Interviewer: The target is a four helix bundle protein from Glaciecola.

Target sequence: MYQYQLDSYERAVRAQNCGHDVDIIDCYVHLGLQRAQQCQTGADTRRVYFRVISTLEEAMCDHLLSAHWRQHCFRVIKRLTPLIFEILNENEYRKLIAKISSLAEYFLPTKRSQQSR

Starting antibody Fv, numbered sequentially along each chain: VH: EVKLEESGGGLVQPGGSLKLSCAASGFTLDDYQMSWVRQTPDKRLELVAATSKDFRFIYYPDSVKGRFTISRDRAKNTLYLQMSSLKSEDTAMYYCTRTSDKLLGLMDYWGQGTLVTVSA VL: DIVMTQSQKFMSTSVGDRVTVTCKASQNGLINVAWYQQKPGQSPKGLIYSDDLRASGVPDRFIGSGSGTDFTLTISNVQSGDLAEYFCQQYDGLPRTFGAGTKLELK

The predicted pose of the binder on its target:
Amino acid sequence: MYQYQLDSYERAVRAQNCGHDVDIIDCYVHLGLQRAQQCQTGADTRRVYFRVISTLEEAMCDHLLSAHWRQHCFRVIKRLTPLIFEILNENEYRKLIAKISSLAEYFLPTKRSQQSR
Amino acid sequence: EVKLEESGGGLVQPGGSLKLSCAASGFTLDDYQMSWVRQTPDKRLELVAATSKDFRFIYYPDSVKGRFTISRDRAKNTLYLQMSSLKSEDTAMYYCTRTSDKLLGLMDYWGQGTLVTVSA
Amino acid sequence: DIVMTQSQKFMSTSVGDRVTVTCKASQNGLINVAWYQQKPGQSPKGLIYSDDLRASGVPDRFIGSGSGTDFTLTISNVQSGDLAEYFCQQYDGLPRTFGAGTKLELK
């Protein structure tokens, strides 16, 4: 049941094909976090977290999507990073943060606080 | 209902050791990221130890790495901070904190603190 | 380490005023910025997380915002209970670091 909803929102996030309302991104993340909390193993939990982050990262870096959409993907990735500490050691965490920051610097405009809600 | 209560602070000489305790009630310690944060006399706040859920990963800043050890007793639902090789700059109020998943990393509960004074 | 600088140690205000507490980060791109309130003799209390989101039970007159390296906590309609010390914190990087605090005082 939840897999079909998650898959549907995931496609919408990647393609921005169900309108331009960034609430779609927030709903995708909510469903992903619910899936992760229901996992029985740490490995499955890790796979779900990385699936969600990879989807947001791909969308953030896709120049065919609007700047507003891409900037919101970045905000959401960053909001999730404190939770990722539970699945990563210190070195892996630092590498993830550095990667996200580098990609955002290359692909995104500079005014992060002016993004639509 | 959620409560954190620190104890074990006191006066200690440089080079000494001290073990702080944090009794948790209203939640299970292992379900949350937990931290120790100290406040020096000039009011500056510094995280000195943090752990992920279920103590899978532990972080110490360089200022205390090798000298401080975070641990817990699951049966007592109590978090600990073992401090050794204490220095005068370790003088501070030590707080136990809980990190909220719902509030995406905010430290939503803090204990009352326990004072550690390191002086000759 | 990411440094969070609160350049004003003290700010004076009056009940009913609007006051803005500032915090400058040593690097761009921070989203995970929190604000804590500490009243005399008490432990810190979380007000704002993820730059601009209010914690549960925090009145809407507390507003977090950020632009570039500059982060602010704005308190509108200041009340006597708001007279406290305010700390910014970043938790994007390790170690998680705090500003030195800004004490809000009554004129």
């Amino acid at each position: 049941m939840y897999q079909y909803q998650l898959d549907s929102y995931e496609r919408a996030v990647r393609a921005q094909n169900c309108g331009h309302d960034v609430d779609i991104i927030d709903c995708y993340v909510h469903l992903g976090l619910q899936r992760a909390q229901q996992c029985q193993t740490g490995a499955d939990t890790r796979r779900v977290y990385f699936r969600v982050i990879s989807t947001l990262e791909e969308a953030m870096c896709d120049h065919l999507l609007s700047a507003h959409w891409r900037q919101h993907c970045f905000r959401v990735i960053k909001r999730l990073t404190p939770l990722i500490f539970e699945i990563l050691n210190e070195n892996e965490y630092r590498k993830l943060i550095a990667k996200i920051s580098s990609l955002a610097e290359y692909f995104l405009p500079t005014k992060r606080s002016q993004q639509s809600r | 209902e959620v409560k954190l209560e620190e104890s074990g602070g006191g006066l200690v000489q440089p080079g000494g050791s001290l073990k702080l305790s944090c009794a948790a009630s209203g939640f299970t310690l292992d379900d949350y990221q937990m931290s120790w944060v100290r406040q020096t006399p000039d009011k500056r706040l510094e995280l000195v130890a943090a752990t992920s859920k279920d103590f899978r990963f532990i972080y110490y800043p360089d200022s205390v790495k090798g000298r401080f050890t975070i641990s817990r007793d699951r049966a007592k639902n109590t978090l600990y901070l073992q401090m050794s090789s204490l220095k005068s700059e370790d003088t501070a109020m030590y707080y136990c904190t809980r990190t909220s998943d719902k509030l995406l990393g905010l430290m939503d509960y803090w204990g009352q603190g326990t004072l550690v004074t390191v002086s000759a | 380490d990411i440094v969070m600088t609160q350049s004003q140690k003290f700010m004076s205000t009056s009940v009913g005023d609007r006051v803005t507490v500032t915090c400058k980060a040593s690097q761009n791109g921070l989203i995970n910025v929190a604000w804590y309130q500490q009243k005399p003799g008490q432990s810190p209390k979380g007000l704002i997380y993820s730059d601009d989101l209010r914690a549960s039970g925090v009145p809407d007159r507390f507003i977090g915002s950020g632009s570039g390296t500059d982060f602010t906590l704005t308190i509108s309609n200041v009340q006597s209970g708001d007279l406290a010390e305010y700390f910014c914190q970043q938790y994007d990087g390790l170690p998680r670091t705090f500003g030195a605090g800004t004490k809000l005082e009554l004129k």

All structures and binding effects here are computed, not measured.

What does tyrosine in place of light-chain Leu94 do?

Designer: Leu94, in CDR-L3, rests against target Glu90 and Tyr93, and its backbone hydrogen-bonds to Arg94. Predicted binding is far weaker. No reliable pose emerges, so crowding by the ring is only a guess.

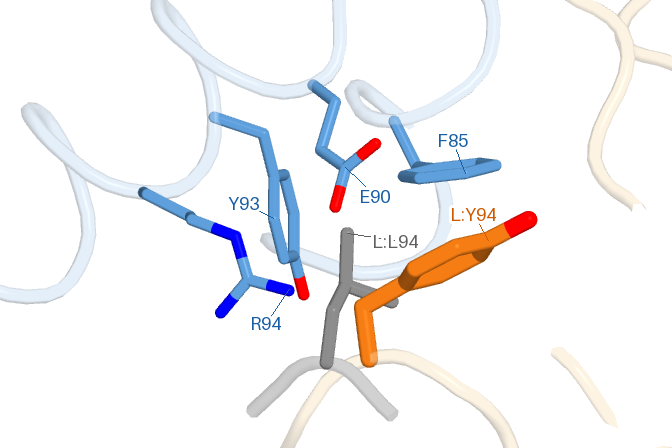
Tyrosine (orange) in place of light-chain Leu94 (gray), with target Phe85, Glu90, Tyr93 and Arg94 (blue). These views use one predicted model apiece and draw its polar contacts as dashes; a bond that most other predictions lack is treated as absent in the text.

Interviewer: And serine in place of heavy-chain Gly105, with glycine in place of light-chain Asp52?

Designer: Gly105, in CDR-H3, grazes target Pro82, while Asp52, in CDR-L2, forms salt bridges with target Arg75 and Arg79. Predicted affinity decreases sharply. The mutant cannot be placed confidently; losing the charge pairs may contribute, but neither substitution is isolated.

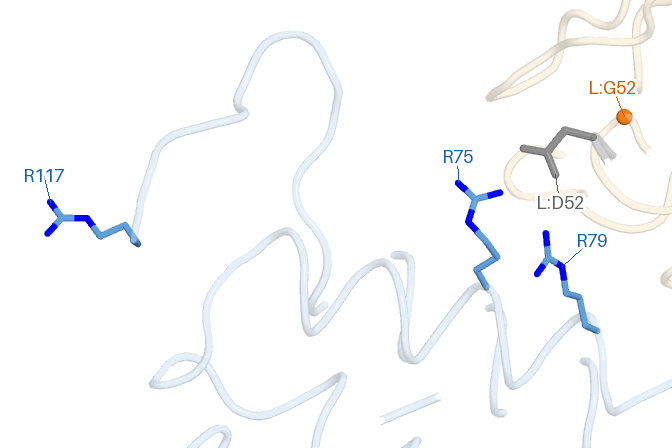
Glycine in place of light-chain Asp52, with target Arg75 and Arg79.

Interviewer: What about glutamate in place of heavy-chain Leu104 and glutamine in place of light-chain Asp92?

Designer: Leu104 brushes target Arg79, Pro82 and Leu83. Asp92 pairs with target Lys78, and its backbone bonds to Tyr93. Predicted binding is essentially unchanged. In a shifted pose, glutamine keeps that backbone bond, hydrogen-bonds to target Thr81 and touches Ile97, perhaps offsetting the lost salt bridge. Neither substitution is kept.

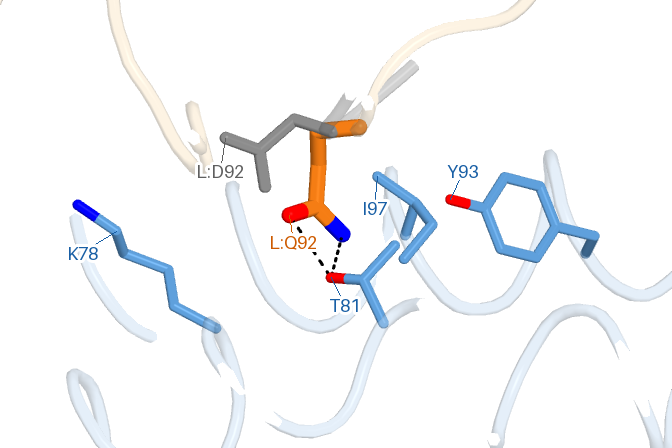
Glutamine in place of light-chain Asp92, with target Lys78, Thr81, Tyr93 and Ile97.

Interviewer: Tryptophan in place of heavy-chain Gln33, plus valine in place of light-chain Leu94?

Designer: Gln33, in CDR-H1, hydrogen-bonds to the backbone of target Pro82, and Leu94 lies against target Glu90 and Tyr93. Predicted binding is much weaker, with no dependable pose. Either tryptophan's bulk or valine's shorter reach could be responsible.

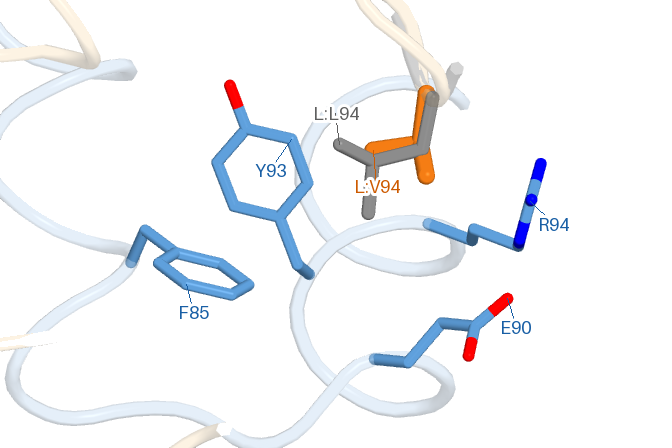
Valine in place of light-chain Leu94, overlaid on the earlier pose with target Glu90 and Tyr93.

Interviewer: How about histidine in place of light-chain Asn32 and serine in place of light-chain Asp52?

Designer: Asn32, in CDR-L1, hydrogen-bonds to target Thr81 and the Lys78 backbone, and touches Pro82. Asp52 bridges the two target arginines. Predicted affinity decreases greatly. Without a trustworthy pose, I can only infer that one or both sets of polar contacts suffer.

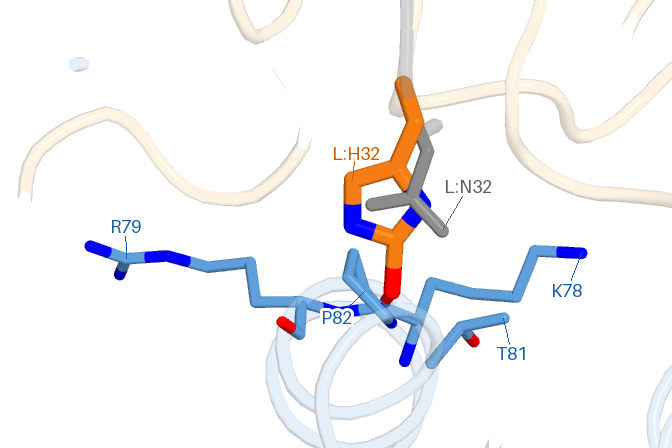
Histidine in place of light-chain Asn32, with target Lys78, Thr81 and Pro82.

Interviewer: Valine in place of heavy-chain Gly105, with methionine in place of light-chain Asp92?

Designer: Gly105 hardly reaches target Pro82, and Asp92 pairs with target Lys78. Predicted affinity stays about level. Valine now presses on Pro82, while methionine meets target Ile97 and keeps the backbone bond to Tyr93. Nonpolar packing may compensate for the lost charge pair. The start remains the running best.

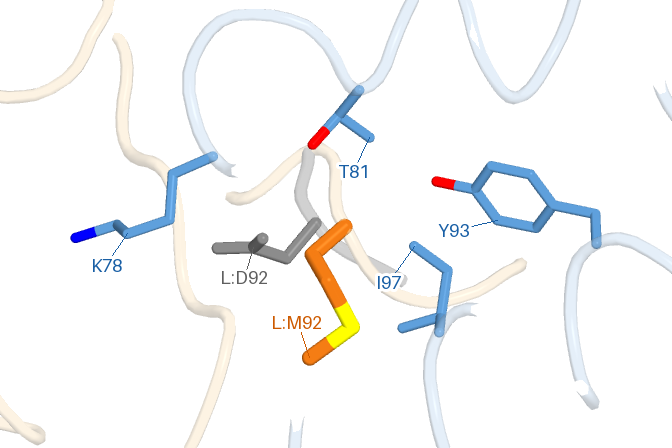
Methionine in place of light-chain Asp92, with target Lys78, Tyr93 and Ile97.

Interviewer: What happens with aspartate in place of light-chain Asn32?

Designer: Asn32 bonds to target Thr81 and the Lys78 backbone. This mutant's predicted binding is far weaker, and its pose is uncertain. Aspartate has a similar shape but cannot donate a hydrogen bond to a backbone carbonyl. Together with the histidine mutant, that suggests a need for a precisely placed donor.

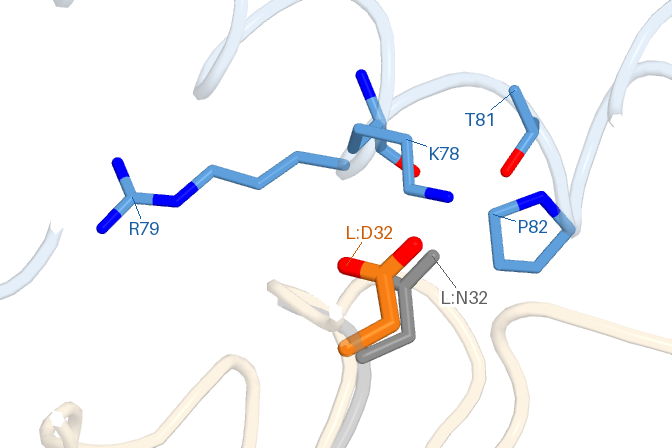
Aspartate in place of light-chain Asn32, overlaid on the earlier pose with target Lys78 and Thr81.

Interviewer: And leucine in place of heavy-chain Tyr59, with tryptophan in place of light-chain Asp52?

Designer: Tyr59, in CDR-H2, contacts target Phe85 and Glu90; Asp52 holds target Arg75 and Arg79. Predicted affinity decreases steeply, leaving no convincing pose. Lost aromatic packing, lost charge or added bulk could each explain it.

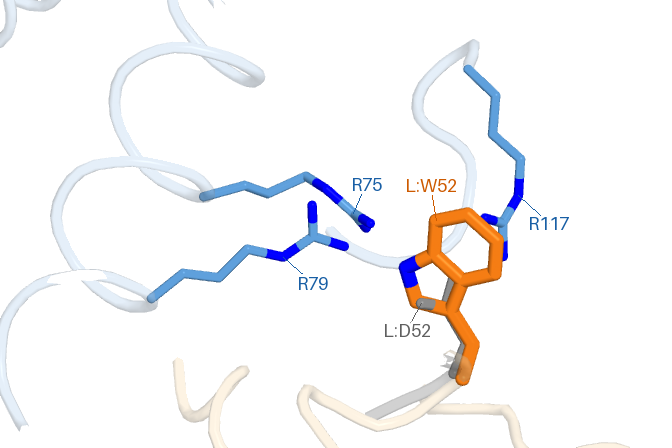
Tryptophan in place of light-chain Asp52, overlaid on the earlier pose with target Arg75 and Arg79.

Interviewer: Phenylalanine in place of heavy-chain Ser100, with glutamate in place of light-chain Asp52?

Designer: Ser100, in CDR-H3, has no consistent target contact, while Asp52 has its two salt bridges. Predicted binding is stronger, making this mutant the running best. Neither new side chain touches the target steadily, so their contacts do not explain the gain. Elsewhere, target Glu86 gains hydrogen bonds from heavy-chain Gln33 and the heavy-chain Lys53 backbone, and escapes the like charge of heavy-chain Asp101, though it loses its salt bridge to Lys53. Both neutral mutants show that rearrangement too.

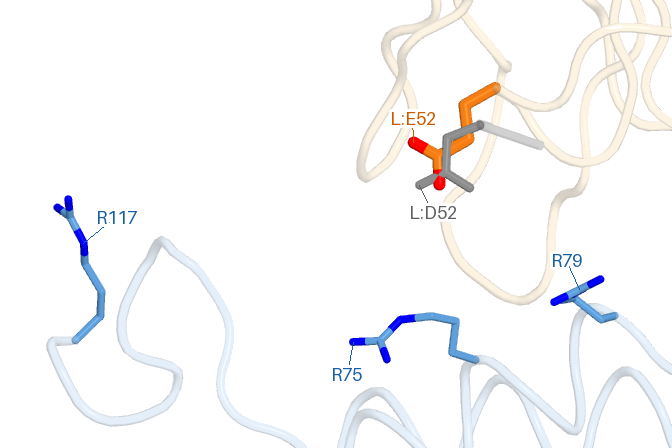
Glutamate in place of light-chain Asp52, with target Arg75 and Arg79.

Interviewer: What of serine in place of light-chain Asp92 and tryptophan in place of light-chain Leu94?

Designer: In the running best, Asp92 bonds to target Thr81 and Tyr93, while Leu94 sits against target Phe85 and Tyr93 with a backbone bond to Arg94. Predicted binding is much weaker. Serine retains only the backbone bond to Tyr93, and tryptophan only the Phe85 contact, which suggests a loosened CDR-L3.

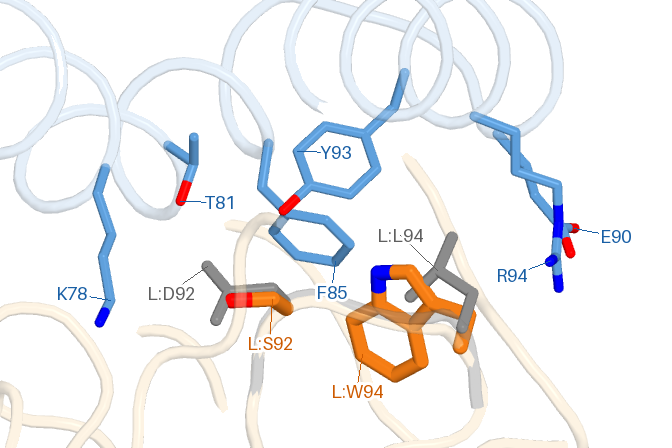
Serine and tryptophan in place of light-chain Asp92 and Leu94, with target Thr81, Phe85, Tyr93 and Arg94.

Interviewer: And threonine in place of light-chain Leu94?

Designer: Leucine covers target Phe85 and Tyr93. There is a large decrease in predicted affinity, and no reliable pose. With both smaller and larger replacements faring badly, leucine's size and nonpolar shape seem to suit this aromatic patch.

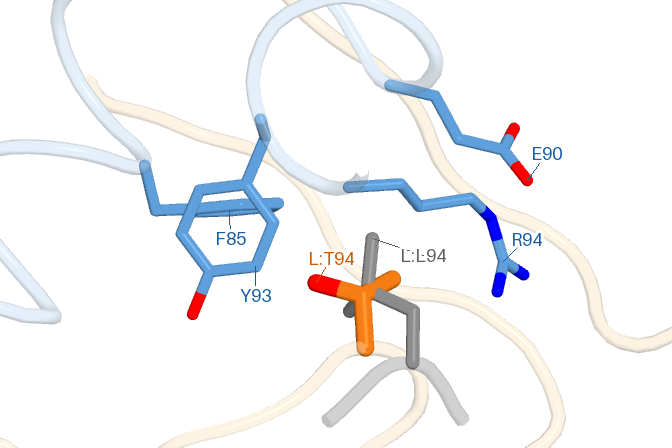
Threonine in place of light-chain Leu94, overlaid on the earlier pose with target Phe85 and Tyr93.

Interviewer: Arginine in place of light-chain Pro95?

Designer: Pro95 only skims target Arg94. Predicted affinity increases, and the substitution is carried forward. The new arginine lies near Arg94, a like charge that cannot explain the gain. The pose shifts, however: light-chain Asn32 bonds to target Thr81, light-chain Glu52 pairs with target Arg79, and heavy-chain Phe57 meets target Phe85, while some other heavy-chain contacts go. Removing proline may let the loop settle differently.

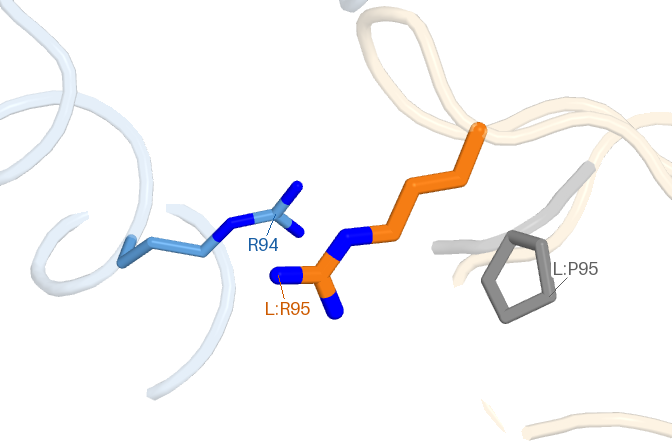
Arginine in place of light-chain Pro95, with target Arg94 and the old binder overlaid on the new pose.

Interviewer: Methionine in place of heavy-chain Phe57, with aspartate in place of light-chain Glu52?

Designer: Phe57 leans on target Phe85 and Asn89, and Glu52 pairs with target Arg79. Predicted binding is stronger, so both substitutions enter the running best. Methionine keeps the Phe85 contact and aspartate the salt bridge. Heavy-chain Arg56 gains a bond to the Phe85 backbone, and heavy-chain Leu104 reaches target Leu83. The loops may fit more closely, though neither substitution can be credited alone.

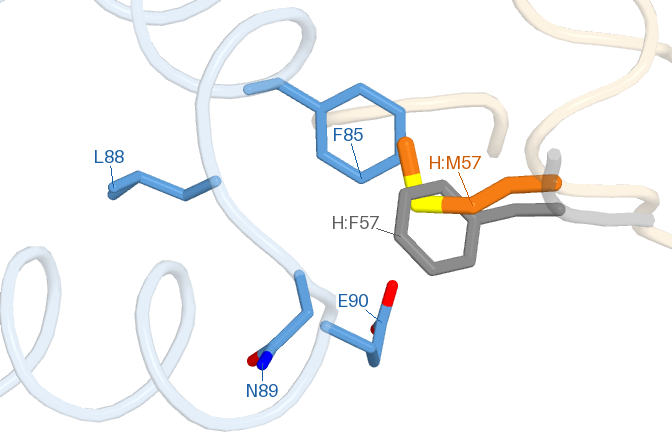
Methionine in place of heavy-chain Phe57, with target Phe85 and Asn89.

Interviewer: What does proline in place of light-chain Gly93 do?

Designer: Gly93 lightly touches target Phe85 and Tyr93. Predicted affinity decreases. Proline packs against both, but light-chain Asp92 loses its bond to Tyr93, and heavy-chain Leu104 leaves target Pro82 and Glu86. A stiffer loop may cost more than the packing returns.

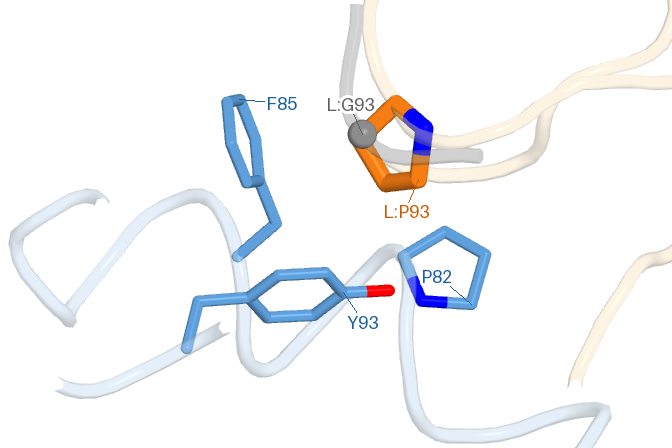
Proline in place of light-chain Gly93, with target Pro82, Phe85 and Tyr93.

Interviewer: Phenylalanine in place of heavy-chain Arg56, plus tryptophan in place of heavy-chain Lys102?

Designer: Arg56 hydrogen-bonds to the target backbone at Phe85, Glu86 and Leu88; Lys102 grazes target Leu83. Predicted binding is weaker. Tryptophan contacts target Tyr49 and Leu83, but phenylalanine finds no steady partner and heavy-chain Leu104 loses its packing. Arginine probably suits the exposed carbonyls at this helix end, although tryptophan may share the blame.

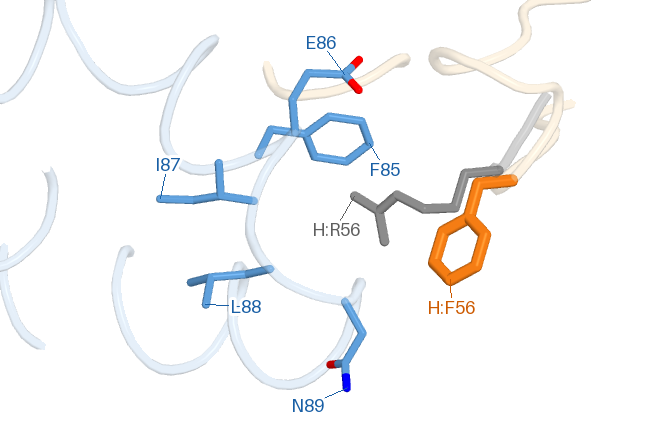
Phenylalanine in place of heavy-chain Arg56, with target Phe85, Glu86 and Leu88.

Interviewer: And glycine in place of light-chain Asp51, with valine in place of light-chain Arg95?

Designer: Asp51 forms a salt bridge with target Lys78, and Arg95 sits near target Arg94. Predicted affinity decreases. Neither replacement holds a target contact, so losing the bridge may outweigh any relief from repulsion.

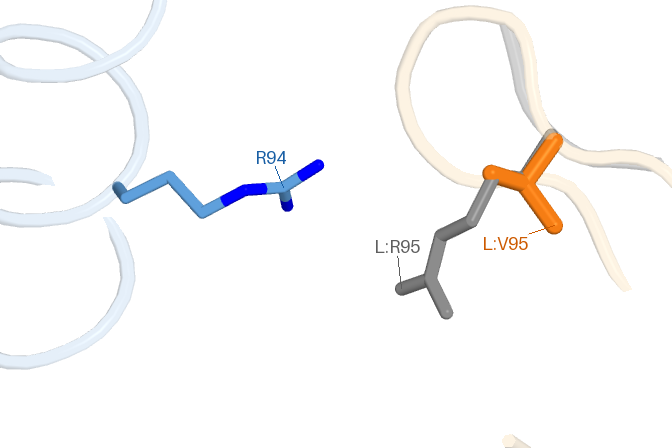
Valine in place of light-chain Arg95, with target Arg94.

Interviewer: Which design comes out best overall?

Designer: The one with methionine in place of heavy-chain Phe57, phenylalanine in place of heavy-chain Ser100 and arginine in place of light-chain Pro95, with light-chain Asp52 restored. Its predicted binding is far stronger than the start's, and its interface is confidently modelled.

Its sequence: VH: EVKLEESGGGLVQPGGSLKLSCAASGFTLDDYQMSWVRQTPDKRLELVAATSKDFRMIYYPDSVKGRFTISRDRAKNTLYLQMSSLKSEDTAMYYCTRTFDKLLGLMDYWGQGTLVTVSA VL: DIVMTQSQKFMSTSVGDRVTVTCKASQNGLINVAWYQQKPGQSPKGLIYSDDLRASGVPDRFIGSGSGTDFTLTISNVQSGDLAEYFCQQYDGLRRTFGAGTKLELK

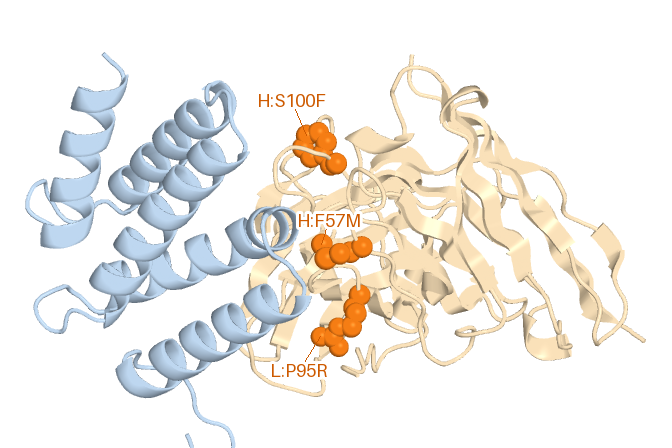
The final complex, with the target pale blue, the binder pale orange and side chains that differ from the start as orange spheres.

Interviewer: So what does this target want from a binder?

Designer: On the light chain, the predictions favor acidic residues at 51 and 52 facing target Lys78 and Arg79, and asparagine at 32 bonding to target Thr81 and the Lys78 backbone. They favor leucine at light-chain 94 against target Phe85, with flexible glycine at 93, while 92 appears more tolerant.

On the heavy chain, the favored design offers hydrogen bonds from Gln33, Lys53 and Arg56 around target Glu86, and nonpolar packing from Met57 on target Phe85 and Leu104 on target Pro82 and Leu83. Heavy-chain Phe100 and light-chain Arg95 accompany predicted gains that their own contacts do not explain.

The predictions argue against removing those acidic charges, replacing light-chain Asn32 or Leu94, or trading hydrogen-bonding side chains for aromatic bulk.